Design review of a nanobody against a GIY-YIG nuclease family protein

Target, from Gammaproteobacteria: MNHQNTPAATPWYVYMVRCCDDSLYTGITSDPVRRARQHNGDLVNGARYTRVRRPVTLVFVEAAVNRSAAAKREHAIKSMSRNRKESLVQQSHEVNQLQASANNH

Starting nanobody: EVQLVESGGGVVQPGGSLRLSCAASGSIASFIALAWYRQAPGKQRELVALILRSGNGDSADSVKGRFTISRVNAKDTVYLQMNSLRPEDTALYYCYMFLIRGLRQYHYWGQGTLVTVSS

The two are predicted to dock like this:
Amino acid sequence: MNHQNTPAATPWYVYMVRCCDDSLYTGITSDPVRRARQHNGDLVNGARYTRVRRPVTLVFVEAAVNRSAAAKREHAIKSMSRNRKESLVQQSHEVNQLQASANNH
Amino acid sequence: EVQLVESGGGVVQPGGSLRLSCAASGSIASFIALAWYRQAPGKQRELVALILRSGNGDSADSVKGRFTISRVNAKDTVYLQMNSLRPEDTALYYCYMFLIRGLRQYHYWGQGTLVTVSS
């Protein structure tokens, strides 16, 4: 096993954040918690949509075998009705205990 | 703290099958991702298969159709069924589980189980 500083491979993730206006934003990332911090402005390179709707809360994360699979899943989720998106969020919230952004300061 | 222990590795001929198991010391129901990785000598660790909380599984292109991941939450165990094994599947196979709790991400790795495919 190579013990050098090469980072371990991780899956790609599809995620949703809930914005302050209760809208849902869907994206993909290799680092869901860091991406949520970017959306909230704790780190650079957020998104225009979420910048004006802060604070945002990470409410859904789902792994994918690679970036292409994550992008396909992202597209599918974006096409879902709001009710179906909320069902995904509820299942994720009950199991993963995703935290609101209240402690970002 | 969750500990992962893999088992089921061994020596097998090309075309053979093995079933790997990964026993977790705690509940796996809450984990976002449960997966198998492998690392062959001189190569980087690569994702082989993952399974979602929903039960949907997927595999890397290099093993698609030959390897199937599954989970049994009641046993806190993840499996990898490997069929039609080839010499290039020789590697150390690792169990991986991913959890987000609060503002922290937790990556859990097992110690690995060796699979050798050779005549």

The site centres on target strand residues Tyr13 and Val61 to Ala64, flanked by the N-terminal loop, helix residues Pro32 and Val33, and the stretch from Val95 onward. Both chains are numbered sequentially, without an antibody scheme. All structures and binding outcomes here are computed, not measured. The starting nanobody is the first working design, and each mutant is compared with the working design of the moment.

Given R53S+G102N, the binder will likely bind the target better. In CDR2, Ser53 gives up the arginine's contact with target Val95. In CDR3, Asn102 forms a backbone-to-backbone hydrogen bond with target Gln97, which glycine did not. A less flexible loop may favor that pairing, though neither swap is tested alone. Both enter the working design.

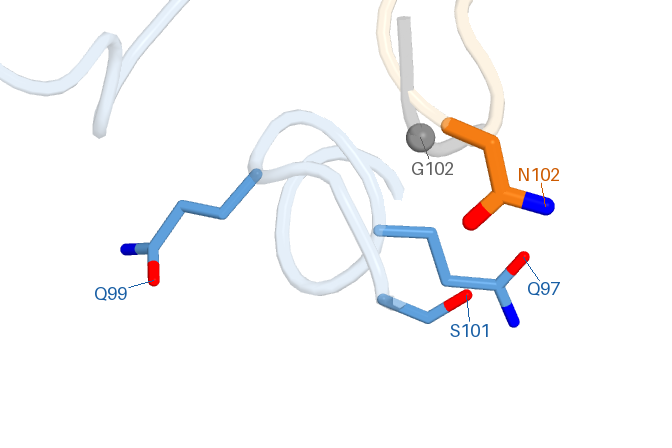
G102N near target Gln97, Gln99 and Ser101, with the old side chain gray, the new one orange and target residues blue. In every panel, a dashed line is a polar contact in that particular model; the discussion ignores those that don't recur across predictions.

Predicted affinity after I100V falls below that of the working design. Ile100 in CDR3 reaches into a hydrophobic cluster of target Pro32, Val33, Val61 and Leu98. Valine, one carbon shorter, keeps only Val33 and probably leaves the cluster underfilled. Isoleucine stays.

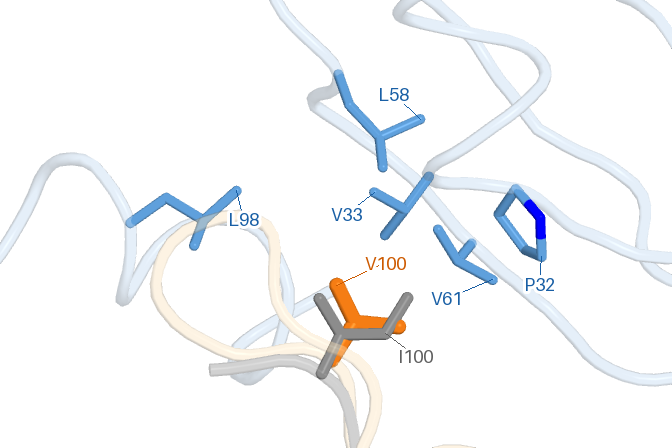
I100V among target Pro32, Val33, Leu58, Val61 and Leu98.

Following Y96F+N102G, the binder is expected to bind less tightly. At the base of CDR3, Phe96 keeps the tyrosine's contact with target Pro11 and adds Thr10, while Gly102 loses the bond to target Gln97. The binder shifts, bringing its Phe98 against target Pro32. The lost bond is a plausible cause, but the missing hydroxyl may also matter. Neither swap is kept.

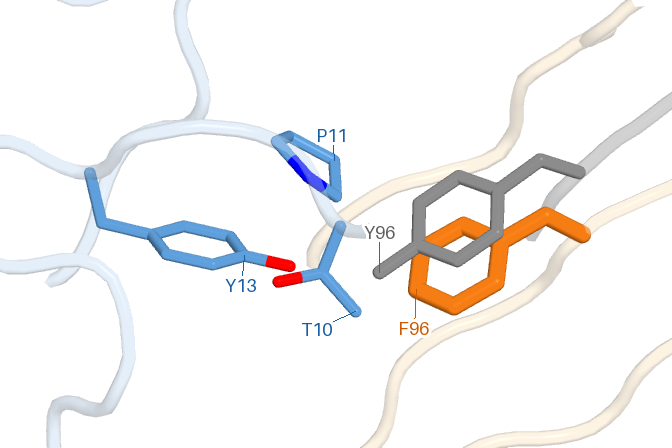
Y96F beside target Thr10, Pro11 and Tyr13.

G57T+L103G yields a predicted equivalent of the working design. Position 57 in CDR2 makes no lasting contact either way. In CDR3, Leu103 lies against target Gln99 and Ala100, whereas glycine only grazes Val33, and binder Ile100 slips off target Pro32 and Val61. The contacts do not explain why these losses cost so little. The pair is set aside.

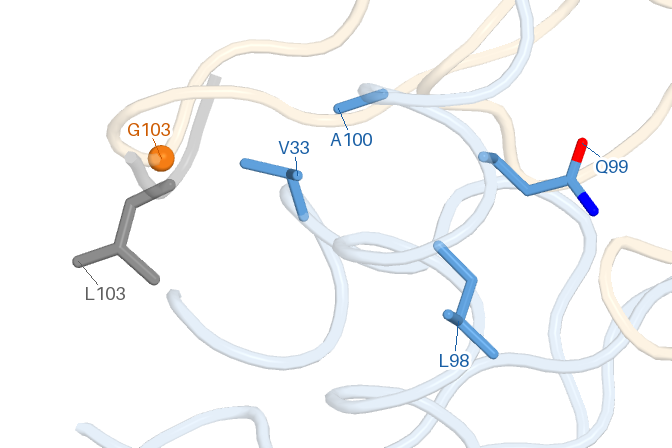
L103G near target Val33, Leu98, Gln99 and Ala100.

If I32L is tested, it should come out behind the working design. Ile32 in CDR1 rests on target Tyr13 and Val61; leucine keeps Val61 but trades Tyr13 for Asn96. Moving the branch away from the backbone seems to spoil the fit against the aromatic ring, and isoleucine stays.

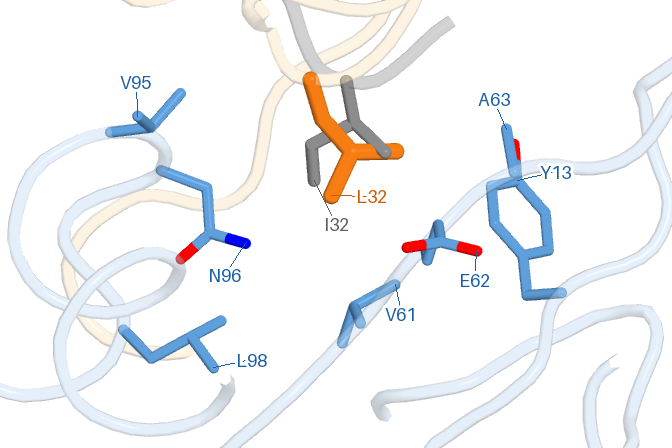
I32L with target Tyr13, Val61 and Asn96.

With S30N, the binder will likely bind no differently. Ser30 in CDR1 only brushes target Glu94, while the longer asparagine reaches Val95 and Gln97. These added contacts bring no clear benefit, so serine remains.

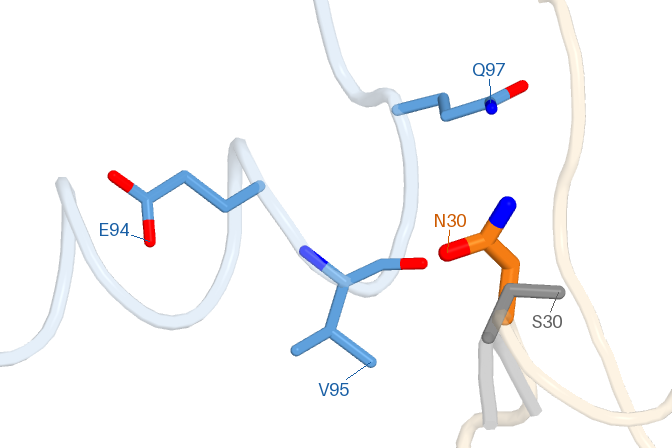
S30N near target Glu94, Val95 and Gln97.

Computed affinity after L52I stands above that of the working design. Both residues sit in CDR2 against target Glu62 and Ala63, so the contacts do not explain the gain, though isoleucine may fit the strand more snugly. Ile52 is carried forward.

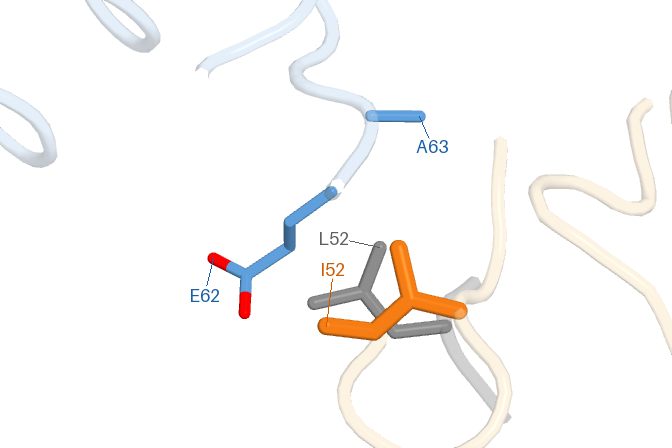
L52I against target Glu62 and Ala63.

Following I52R+D58E, the binder should bind about as tightly as the working design. Arg52 stays against target Glu62, a suitable neighbor for a positive charge, and hydrogen-bonds to the Ala63 backbone. Glu58, also in CDR2, meets target Val65 as aspartate did, and binder Tyr96 picks up target Pro11. With no net gain, neither swap is adopted.

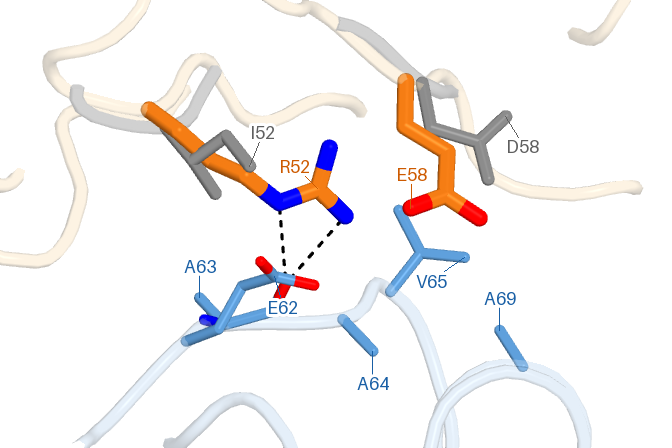
I52R+D58E along target Glu62, Ala63, Ala64 and Val65.

F98M+L103N yields a binder predicted to be looser. Met98 in CDR3 still meets target Tyr13, but without an aromatic ring. Asn103 loses the leucine's backbone bond to target Leu98 and its contact with Gln99, only skimming Val33 and the target's C-terminal tail. Since glycine was tolerated at 103, the lost ring is a reasonable suspect, though it is not isolated. Both are dropped.

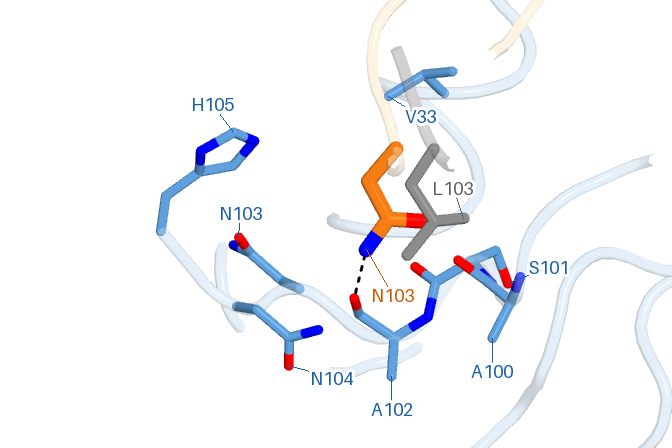
L103N near target Val33 and target tail residues Asn103, Asn104 and His105.

If L50F+I100V is tested, it should trail the working design. Leu50 in CDR2 spans target Pro11 and Ala63 to Val65. The binder now docks differently, with Phe50 on Thr10, Pro11 and Val65 and off both alanines. Val100 retains only target Val61. I100V was already unfavorable alone, so the phenylalanine's share is unclear. Neither is kept.

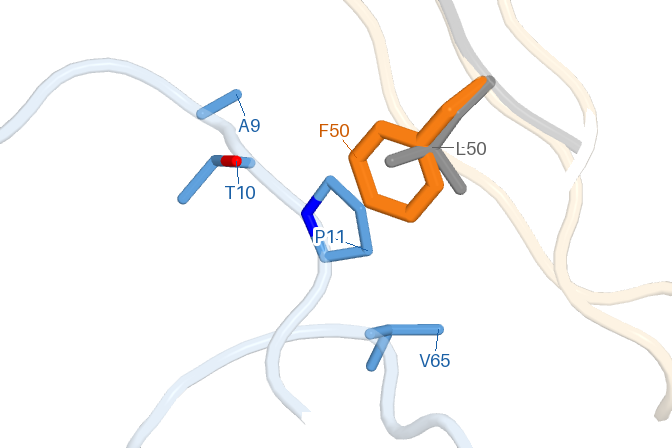
L50F near target Ala9, Thr10, Pro11 and Val65, with the old binder laid onto the new pose.

Given D58W, the binder will likely bind much as before. Tryptophan meets target Val65, as aspartate does. Binder Asn102 gains bonds to the target backbone at Leu98 and Ala100, and binder Leu103 reaches target Leu58, but binder Leu50 loses target Ala63 and Ala64. These changes may cancel, and Asp58 stays.

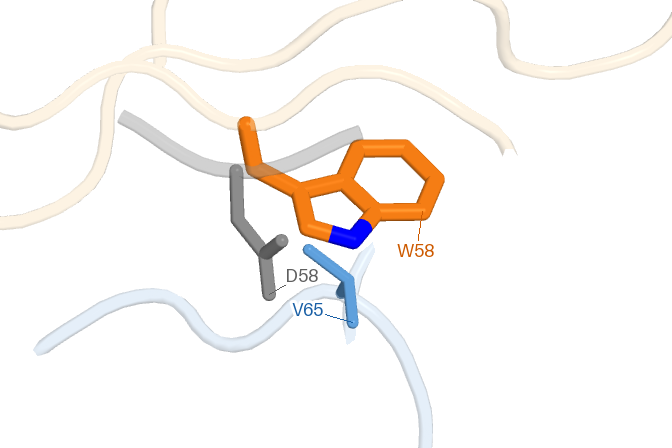
D58W beside target Val65.

Predicted affinity after F31E+N102R lies below that of the working design. Phe31 in CDR1 has a backbone hydrogen bond to target Asn96, which disappears with glutamate. Arg102 loses the pairing with target Gln97 and makes only glancing contact with Leu98, Ala100 and Ser101. Both loops thus loosen on the same target segment, probably explaining the decline. The pair is dropped.

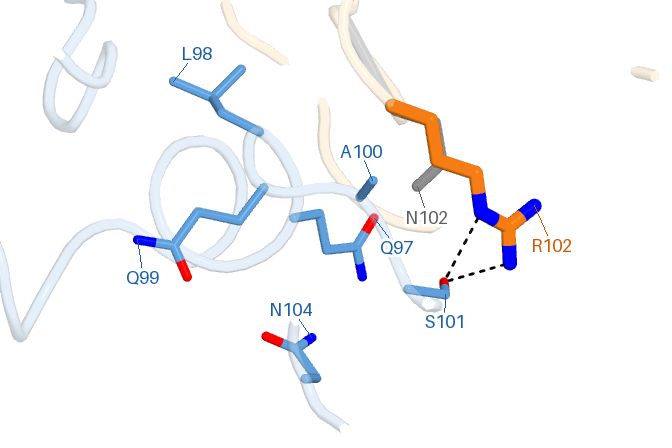
N102R along target Gln97 to Ser101.

Following N102F+H107N, the binder is expected to hold the target less tightly. Phe102 lies against target Ala100 and Ser101 but lacks the Gln97 bond, and binder Ile100 loses target Val61. Position 107 in CDR3 has no stable contact before or after. Side-chain contact at 102 seems a poor substitute for backbone pairing, and neither swap is kept.

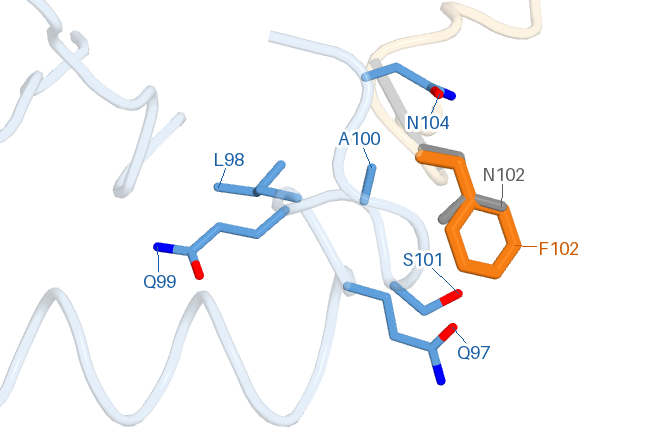
N102F near target Gln97, Ala100 and Ser101.

A33M+I52R yields a binder predicted to be tighter. Ala33 in CDR1 hardly reaches target Ala63, whereas methionine's long nonpolar chain bridges Pro11 and Ala63. Arg52 again lies along target Glu62 and bonds to the Ala63 backbone. In the framework, Glu46 gains target Ala8 and Leu47 pairs with the Ala9 backbone, while Tyr37 leaves Ala9; binder Gln105 also loses its bond to target Val33. Arg52 brought no gain alongside D58E, which hints at methionine or the combination without proving either. Both join the working design.

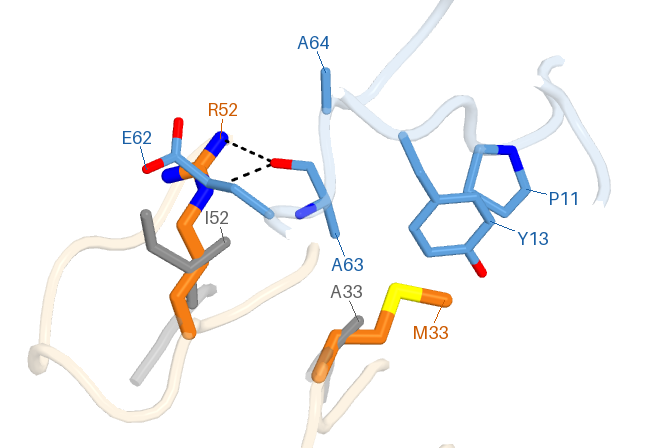
A33M+I52R with target Pro11, Tyr13, Glu62, Ala63 and Ala64.

If L50M+I100S is tested, it should come out far behind the working design. No reliable bound arrangement emerges, so the new contacts are unknown. Leu50 had covered target Ala63 to Val65, and Ile100 the cluster around Val61. A small polar serine probably suits that cluster even less than valine, though Met50 may contribute. Both are discarded.

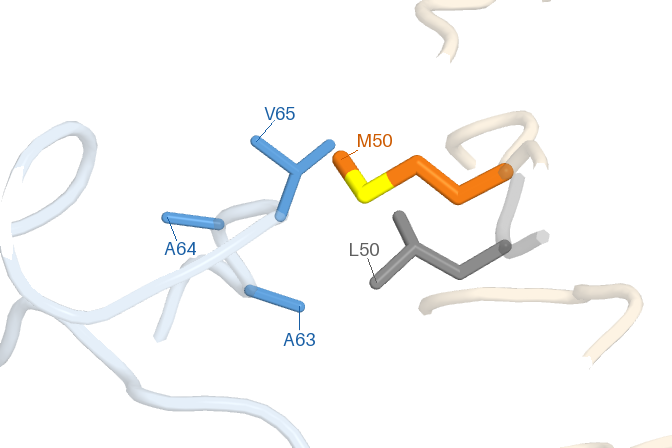
L50M by target Ala63, Ala64 and Val65.

Given N102R+L103M, the binder will likely bind about as well. This time Arg102 preserves the backbone pairing with target Gln97 and Leu98, and lies against Gln99 and Ala100. Met103 keeps the leucine's contacts and adds target Val33, though the binder's bonds to target Ala9 and Asn96 lapse. Asparagine is apparently replaceable when the pairing survives. The working design is unchanged.

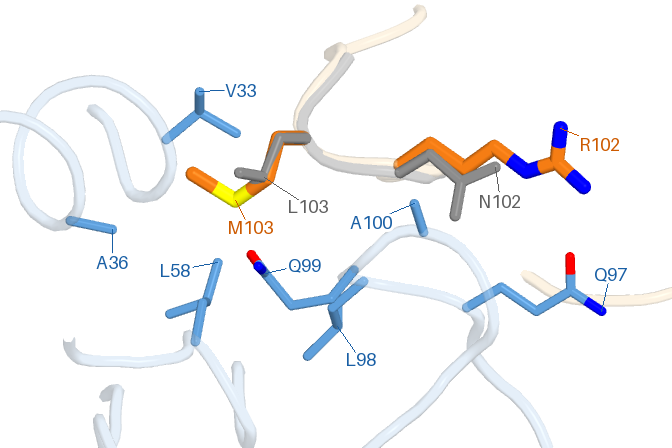
N102R+L103M with target Val33, Leu58 and Gln97 to Ala100.

Computed affinity after N102V falls far below that of the working design. Asn102 bonds to the target backbone at Gln97, Leu98 and Ala100; valine merely touches Ala100. The binder's bonds to target Ala9 and Asn96 also go, but they did so in the previous mutant without a penalty. The likelier cause is that valine disfavors the loop shape needed for pairing. Asparagine stays.

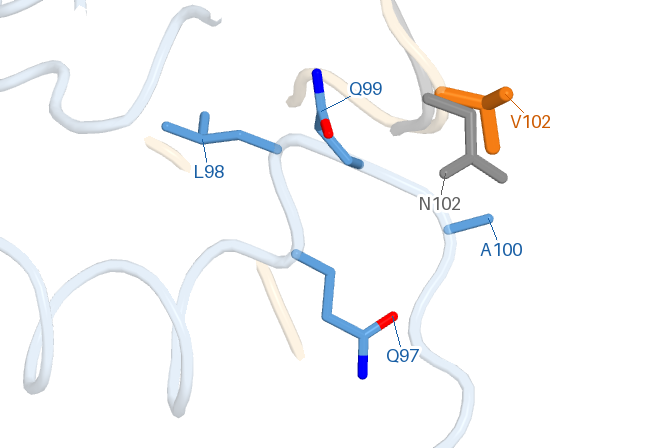
N102V beside target Gln97, Leu98, Gln99 and Ala100.

Following I32V, the binder should bind as tightly as the working design. Valine keeps both target Tyr13 and Val61, and binder Ser53 picks up target Val95. Set against the leucine result, this suggests that branching at the beta carbon matters more here than size. Ile32 is retained.

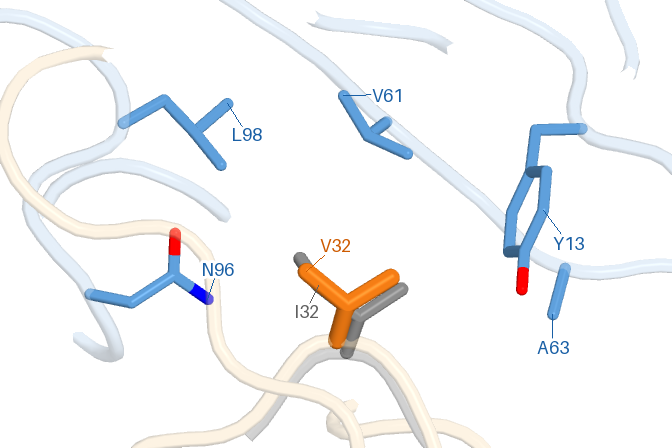
I32V against target Tyr13 and Val61.

F31A yields a predicted match for the working design. Ala31 loses the bond to target Asn96, and binder Ser30 its bond to Val95, while binder Gln105 regains the Val33 backbone. The ring at 31 appears dispensable, which points to Arg102 or the added negative charge in the earlier F31E+N102R result. Phe31 stays.

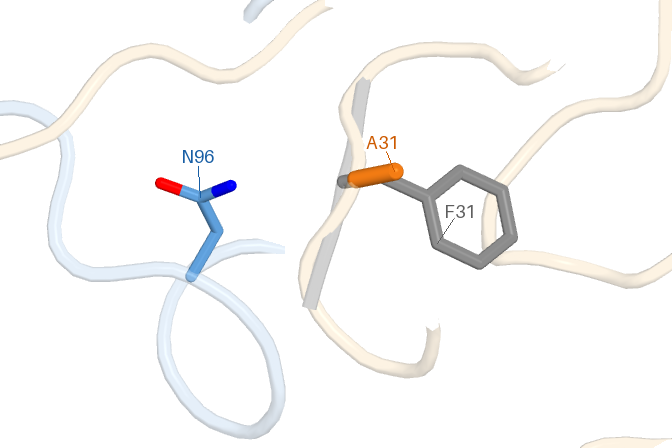
F31A near target Asn96.

The best design overall carries A33M+L52R+R53S+G102N relative to the start. It is predicted to bind far better, with a confidently modelled interface.

Final nanobody: EVQLVESGGGVVQPGGSLRLSCAASGSIASFIMLAWYRQAPGKQRELVALIRSSGNGDSADSVKGRFTISRVNAKDTVYLQMNSLRPEDTALYYCYMFLIRNLRQYHYWGQGTLVTVSS

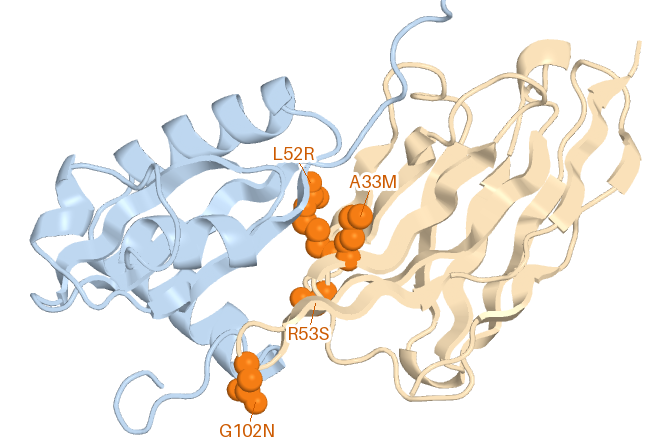
The final complex, with the target pale blue, the binder pale orange and side chains that differ from the start as orange spheres.

Against this target, the predictions favor a hydrophobic center with backbone pairing at its edge. Binder position 100 wants isoleucine to fill the target's Pro32, Val33, Val61 and Leu98 cluster. Position 32 wants isoleucine or valine against target Tyr13 and Val61, and position 102 wants a residue, most dependably asparagine, that pairs with the backbone at target Gln97 and Leu98. Met33 with Arg52 suits target Pro11, Glu62 and Ala63. Leu50 and Phe98 are worth keeping, although their replacements were only tried in pairs, while positions 30, 31 and 58 allow some freedom. The predictions argue against shrinking 100, placing leucine at 32, or using valine or any other swap at 102 that breaks the backbone pairing.